# Nanobody substitutions against a YqgQ family protein

The target is a YqgQ family protein from Savagea: MYIKHELNEMYDVQQLLKQFNIFVYFGDQEADCILMQSELKDLFDSGMLEREDYIRAAAIVRQRLNLIKQEK

The starting binder is a nanobody: QVQLQESGGGLVQPGGSLRLSCAASGDTSRIKAMGWYRQAPGHQRELVAVKMGSDTTYYTESVKGRFTISRDNARKMVYLQMNSLKPEDTAVYYCNAYSRYGSGGYGSVYYYWGQGTQVTVSS

This is the structural model for those sequences.
């Protein structure tokens, strides 16, 4: 069970993943977002992450990834 | 514990090709991603390519269309096919593995590194 908190920005998603001892750091922002999407899905598929939190966290990561791609 | 061993580096002319190999041994069942970094003299180590699962692949912009990462799960190998090589690709190439241990929200993550293999692209 994890501590629920508001999910509004990337920092909140990083703190959520940190509760599961998941530290994403490839050293590239785009690659990091892609790995975060994979880890969030794995937590949801395994029943560790509630659907509402998964949907919100995934949306935040997807939005960040889209911004990174626009800046390229 | 995971151990990584690179091979396949060498000296090649511009426009040439090389195939890097990385063998993983030890507790390889928990590897979620494998990839390649490179470090040129005087530069920070940079991510080149990573394969996450069966269909998810990332390439840094400077190698897109020239490099292909592939993975043989049965042999616990990852490869980097490098085509149309340029002098700017000269670097030590490092194999990397990302492993996720545990389930039920109590896992740990580990990043493992190989020793590196030199790739030199010169006329």
């Amino acid at each position: 069970m994890y501590i629920k908190h508001e999910l509004n920005e990337m920092y909140d998603v990083q703190q959520l993943l940190k509760q599961f001892n998941i530290f994403v750091y490839f050293g590239d922002q785009e690659a990091d977002c892609i790995l975060m999407q994979s880890e969030l899905k794995d937590l949801f598929d395994s029943g560790m992450l509630e659907r509402e939190d998964y949907i919100r966290a995934a949306a935040i990561v997807r939005q960040r990834l889209n911004l990174i791609k626009q800046e390229k | 514990q995971v151990q990584l061993q690179e091979s396949g580096g060498g000296l090649v002319q511009p426009g040439g090709s090389l195939r890097l190999s990385c063998a993983a041994s030890g507790d390889t069942s928990r590897i979620k991603a494998m990839g390649w970094y490179r470090q040129a003299p005087g530069h920070q180590r940079e991510l080149v390519a990573v394969k996450m699962g069966s269909d998810t692949t990332y390439y840094t912009e400077s190698v897109k269309g020239r490099f292909t990462i592939s993975r043989d799960n049965a042999r616990k190998m990852v490869y980097l096919q490098m085509n149309s090589l340029k002098p700017e690709d000269t670097a030590v190439y490092y194999c990397n593995a990302y492993s996720r241990y545990g389930s039920g929200g109590y896992g740990s993550v580990y990043y493992y590194w190989g020793q590196g293999t030199q790739v030199t692209v010169s006329s």

The site combines a target loop carrying I22, F23, Y25, F26 and D28 with a helical stretch carrying E30, A31, I34, L35, E39 and D42. The nanobody meets it with all three CDRs and part of its framework. Residues are numbered sequentially along each chain, not by an antibody scheme.

Every structure and outcome here comes from a prediction model, and no binding was measured. Each mutant is built on and compared with the baseline, the best design up to that point.

## CDR2 and the target surface from F26 to I34

Is the V50K mutant predicted to lose affinity for the target? Yes, affinity is lost, and the model cannot place the binder reliably. In the baseline, V50 of CDR2 packs against the target's F26. Lysine probably fails because it brings a long, charged chain into a snug nonpolar contact.

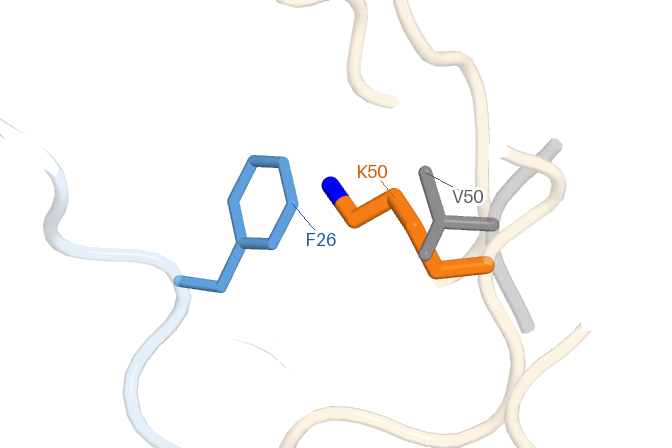
V50K beside target F26, with the old side chain in gray, the new one in orange and target residues in blue. Dashes in these pictures mark polar contacts in a single prediction; the text follows the consensus of the predictions, so the two can differ.

Does Y58K/G104S make a better binder in the model? No, it is about the same. In CDR2, Y58 hydrogen-bonds to target D28 and lies against D28, E30, A31 and I34. Lysine gives up that bond and I34, forming a salt bridge with E30 but approaching the target's like-charged K72. In CDR3, S104 loses glycine's faint touch on target M48. Nearby binder contacts also shift, with T56 reaching target I34 and M52 trading L35 for A31. Gains and losses may cancel.

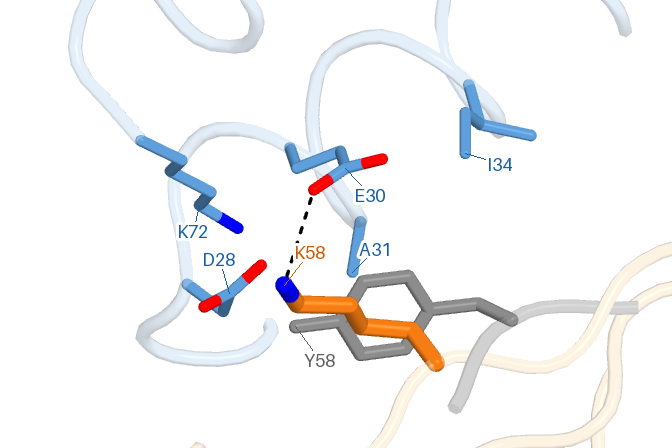
Y58K with target D28, E30, A31, I34 and K72.

## CDR3 along the target loop and helix

Would you expect Y98M/Y111I to loosen the binder's hold? Yes, the predicted hold loosens, and no dependable pose remains. Binder Y98 packs on target L35 and E39 and hydrogen-bonds to E39. Binder Y111 rests on target Y25 and F26 and hydrogen-bonds to the backbone of F23 and Y25. Both replacements lack a ring and a hydroxyl, but this mutant cannot show which loss matters more.

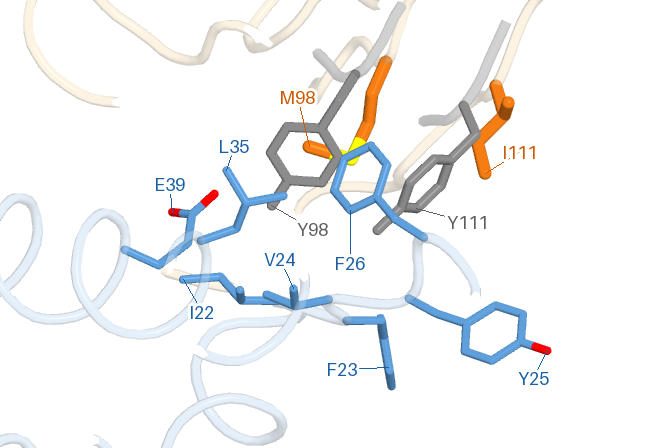
Y98M/Y111I with target F23, Y25, F26, L35 and E39.

Does Y98F lose computed affinity? Yes, it does, and its pose is uncertain. Phenylalanine keeps the ring that lies on target L35 and removes only the hydroxyl. This suggests that the hydrogen bond to target E39 is an important part of what tyrosine supplies.

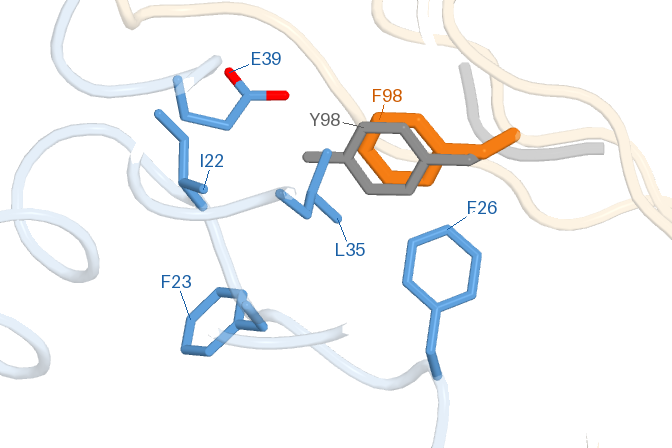
Y98F with target I22, F26, L35 and E39.

Is Y98R predicted to improve the binder? No, it makes a far worse one, with no trustworthy placement. Arginine could in principle pair with target E39, but position 98 also faces the nonpolar L35. A flexible, charged chain appears to be a poor substitute for a ring that serves both neighbors.

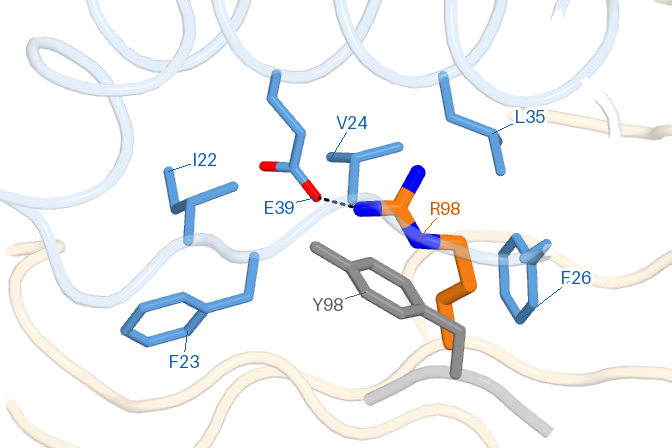
Y98R with target I22, F26, L35 and E39.

Should G107D loosen the modelled hold? No, the hold is essentially unchanged. Glycine and aspartate at this CDR3 position both only graze target F20 and N21. The new charge probably has too little contact with the target to matter.

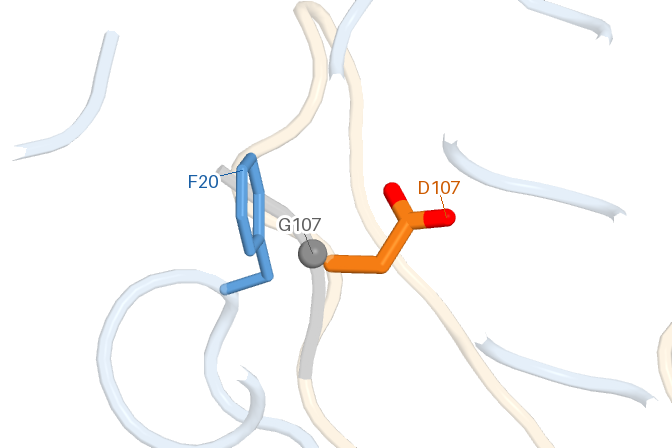
G107D near target F20.

Is Y98R/Y106L expected to lose affinity? Yes, the prediction is weaker binding, again without a settled pose. The mutant removes the tyrosine facing target L35 and E39, along with Y106, which only brushes target N21. Y98R is damaging alone and could account for the loss, while the role of Y106L is unclear.

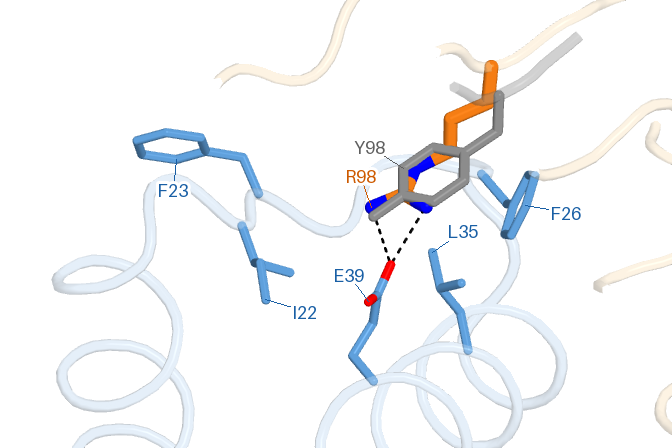
Y98R with target I22, F23, F26, L35 and E39.

Does the model make Y98N a better binder? No, a worse one, whose position on the target is unresolved. Asparagine can donate a hydrogen bond, but it is probably too short to reach target E39 as tyrosine does while also covering L35.

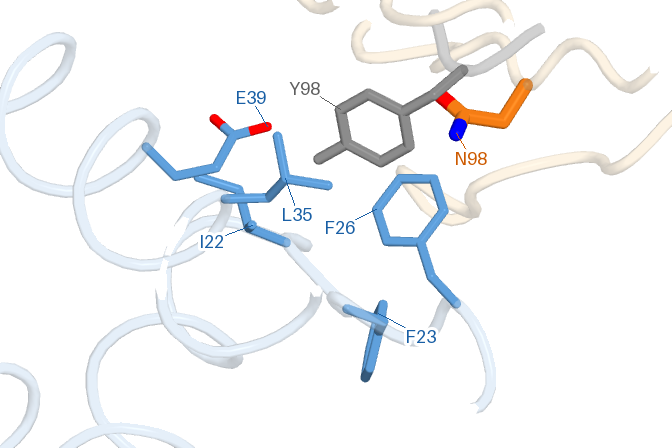
Y98N with target F26, L35 and E39.

## The acidic patch and the surroundings of F26

Would you expect K32R to loosen the hold? No, it is predicted to tighten it. In CDR1, K32 already forms salt bridges with target E39 and D42. Arginine keeps them, adds packing on D42 and hydrogen-bonds to target S38. Binder R100 also gains packing on E39 and a salt bridge with D42. Arginine's broad guanidinium group likely suits this cluster of oxygen atoms better than lysine's single amine. K32R joins the baseline.

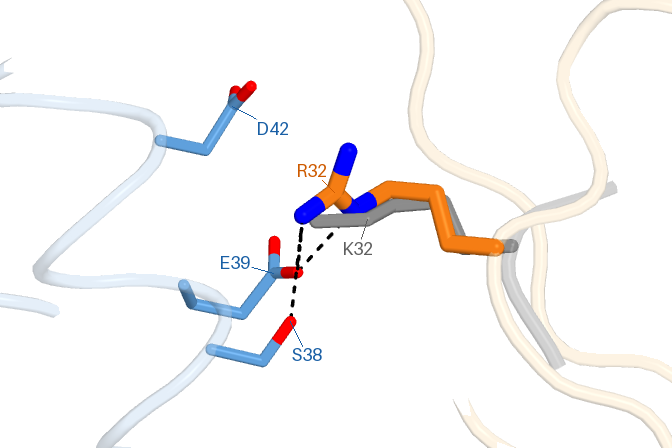
K32R with target S38, E39 and D42.

Does A33V lose predicted affinity? Yes, affinity falls. The CDR1 alanine hardly reaches target F26, whereas valine packs against it, and framework residue L47 gains contact with target D28. These added contacts do not explain the loss, although a branched side chain may crowd the space around F26.

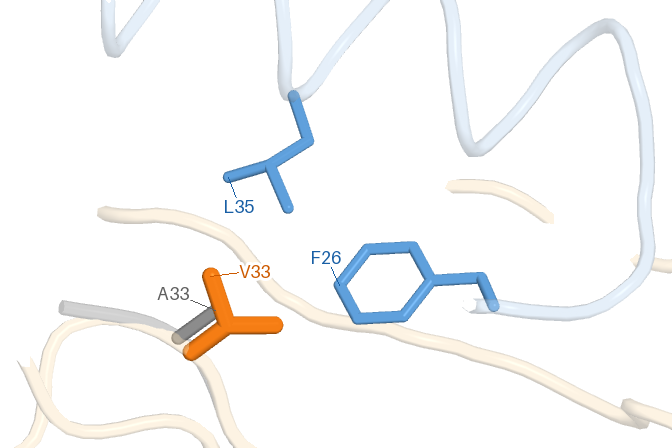
A33V with target F26 and L35.

Is Y111W a better binder by prediction? No, it is worse. Tryptophan still packs on target Y25 and F26 and now reaches L35, while binder L47 meets target D28. However, the hydrogen bonds to the backbone of target F23 and Y25 disappear, and binder V109 leaves F23. Extra surface apparently cannot repay the lost grip on the loop.

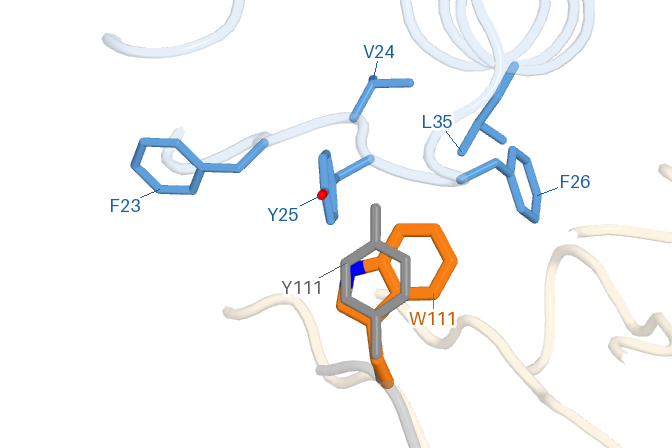
Y111W with target F23, Y25, F26 and L35.

Should M52I loosen the computed hold? No, it tightens it greatly. Methionine and isoleucine at this CDR2 position pack on the same target residues, F26, I34 and L35, so the contacts alone do not explain the gain. The stiffer, branched isoleucine may fit this hydrophobic patch more closely and give up less freedom on binding. M52I is carried forward with K32R.

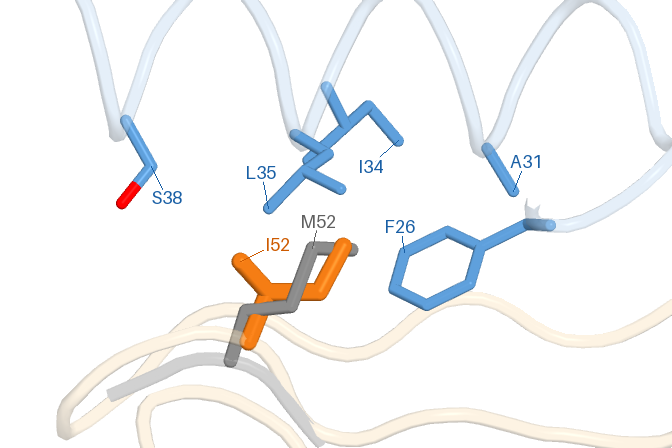
M52I with target F26, I34 and L35.

Is Y98W predicted to lose affinity? Yes, by a large margin. Tryptophan keeps contact with target L35 and E39 and extends to I22 and F26, but the hydrogen bond to E39 is gone. Binder R32 also stops packing on E39, and V109 on F23. As with phenylalanine, an aromatic ring seems insufficient without the hydroxyl, and the extra bulk may disturb its neighbors.

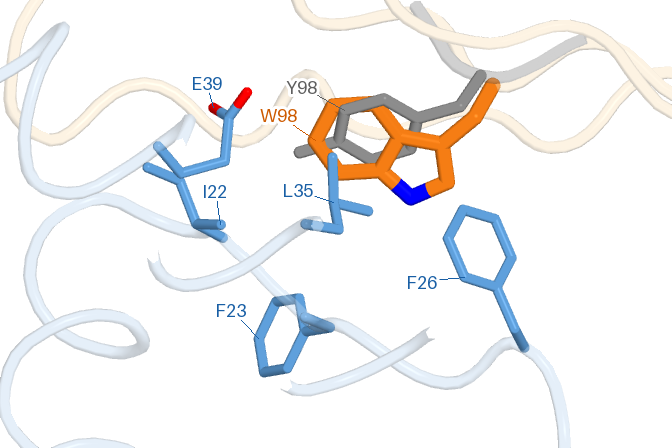
Y98W with target I22, F26, L35 and E39.

## The rim of the site and the loop around N21

Does N96Y/S103K improve the modelled binder? No, it makes it worse. In CDR3, tyrosine at 96 turns a marginal contact with target F26 into real packing. Lysine at 103 loses serine's packing on target M48 and only skims S46. Crowding at F26 or the loss at M48 could be responsible, and the pair does not separate them.

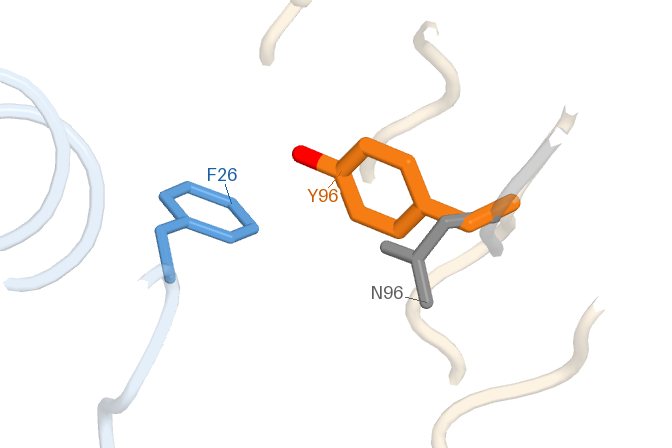
N96Y beside target F26.

Would you expect G104E to loosen the hold? No, the predicted hold stays about the same. Glycine lies just within reach of target Q19 and M48, and glutamate packs on M48. A charged side chain against methionine offers little complementarity, which may be why the new contact brings no clear gain.

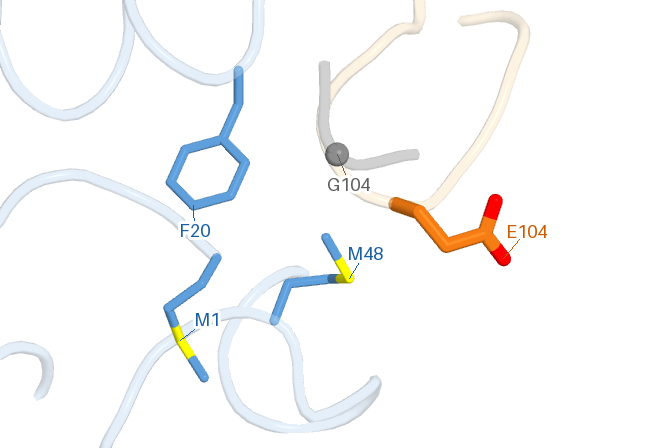
G104E with target M1, F20 and M48.

Does Y58W/N96L lose affinity in the model? No, affinity is roughly preserved. Tryptophan covers the same target residues as Y58, namely D28, E30, A31 and I34, and hydrogen-bonds to E30 instead of D28. Leucine at 96 packs on target F26, which asparagine scarcely met, and binder L47 also gains F26. The pair is tolerated, but the additional packing yields no net benefit.

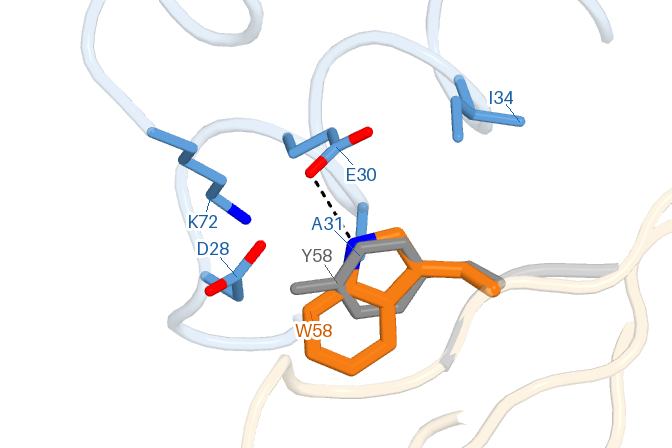
Y58W with target D28, E30, A31 and I34.

Is S54D expected to make a better binder? No, it is much the same. Neither serine nor aspartate at this CDR2 position keeps a lasting contact with the target, so the charge probably just faces solvent.

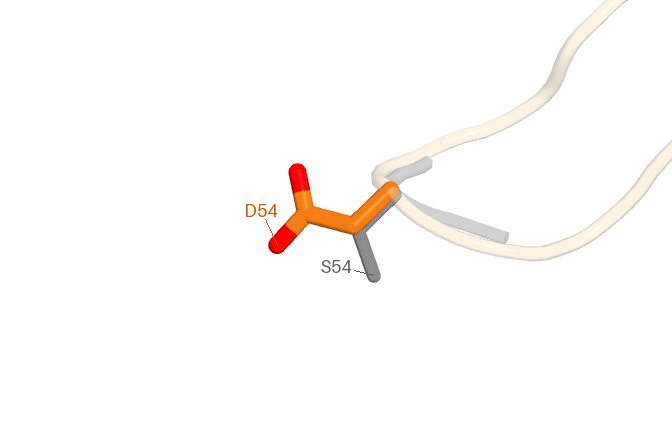
S54D, with no target residue near enough to be drawn.

Should Y111L loosen the predicted hold? Yes, it loosens sharply. Leucine makes only glancing contact with target Y25, losing tyrosine's packing on Y25 and F26 and its hydrogen bonds to the loop backbone. Binder V109 again leaves target F23. Taken with Y111W, this suggests that the position needs both the ring and the hydroxyl.

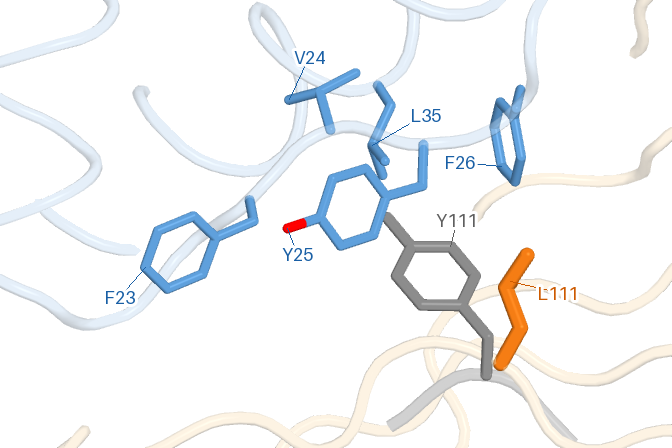
Y111L with target F23, Y25 and F26.

Is G105L/G107S predicted to lose affinity? No, it gains affinity. In CDR3, G105 barely reaches target N21, whereas leucine packs on target M1, Y2, Q19 and F20 and makes a backbone hydrogen bond with N21. Serine at 107 keeps the backbone bond to N21 that glycine makes in this baseline. Covering a largely nonpolar patch is a plausible source of the gain, though neither substitution is tested alone. Both are kept.

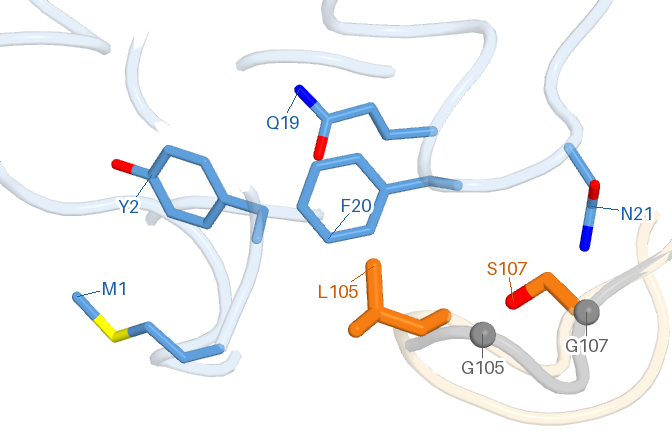
G105L/G107S with target M1, Y2, Q19, F20 and N21.

## The whole interface

The best design overall is K32R/M52I/G105L/G107S, which has a confidently modelled interface and is predicted to bind far better than the start: QVQLQESGGGLVQPGGSLRLSCAASGDTSRIRAMGWYRQAPGHQRELVAVKIGSDTTYYTESVKGRFTISRDNARKMVYLQMNSLKPEDTAVYYCNAYSRYGSGLYSSVYYYWGQGTQVTVSS

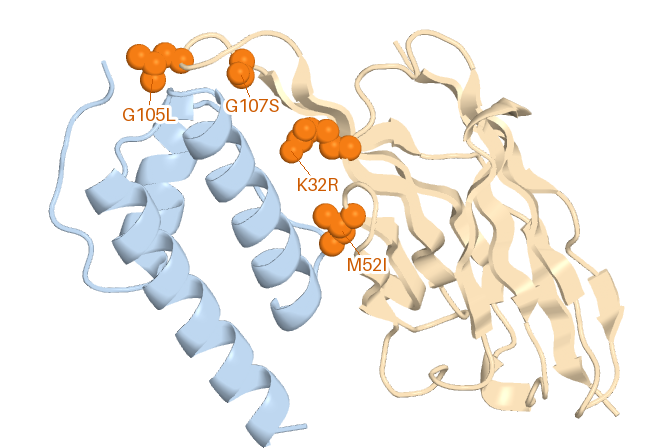
The final complex, with the target in pale blue, the binder in pale orange and the side chains that differ from the start as orange spheres.

The predictions favor a closely fitted hydrophobic center around target F26. Binder A33, Y37, V50, I52 and Y111 surround this ring, and Y37 also hydrogen-bonds to its backbone. Isoleucine is preferred to methionine at 52, where it spans target F26, I34 and L35. Lysine at 50 and valine at 33 are best avoided, and mutants adding bulk at 96 bring no gain.

They also favor tyrosine at binder positions 98 and 111, each combining packing with hydrogen bonding. Y98 links target L35 to E39, while Y111 lies on Y25 and F26 and binds the loop backbone. Every mutant that replaces either one fares worse, even when the replacement is aromatic.

At the acidic patch of target E39 and D42, the predictions favor arginine at binder position 32, alongside R100. Near target M1, Y2 and F20, they favor the L105/S107 pair, with a nonpolar side chain on the patch and backbone hydrogen bonds to N21. Binder positions 54, 58 and 104 appear more tolerant, but the changes tried there offer no clear advantage. Across this site, extra contacts are not enough when they come at the cost of fit or of the hydrogen bonds from Y98 and Y111.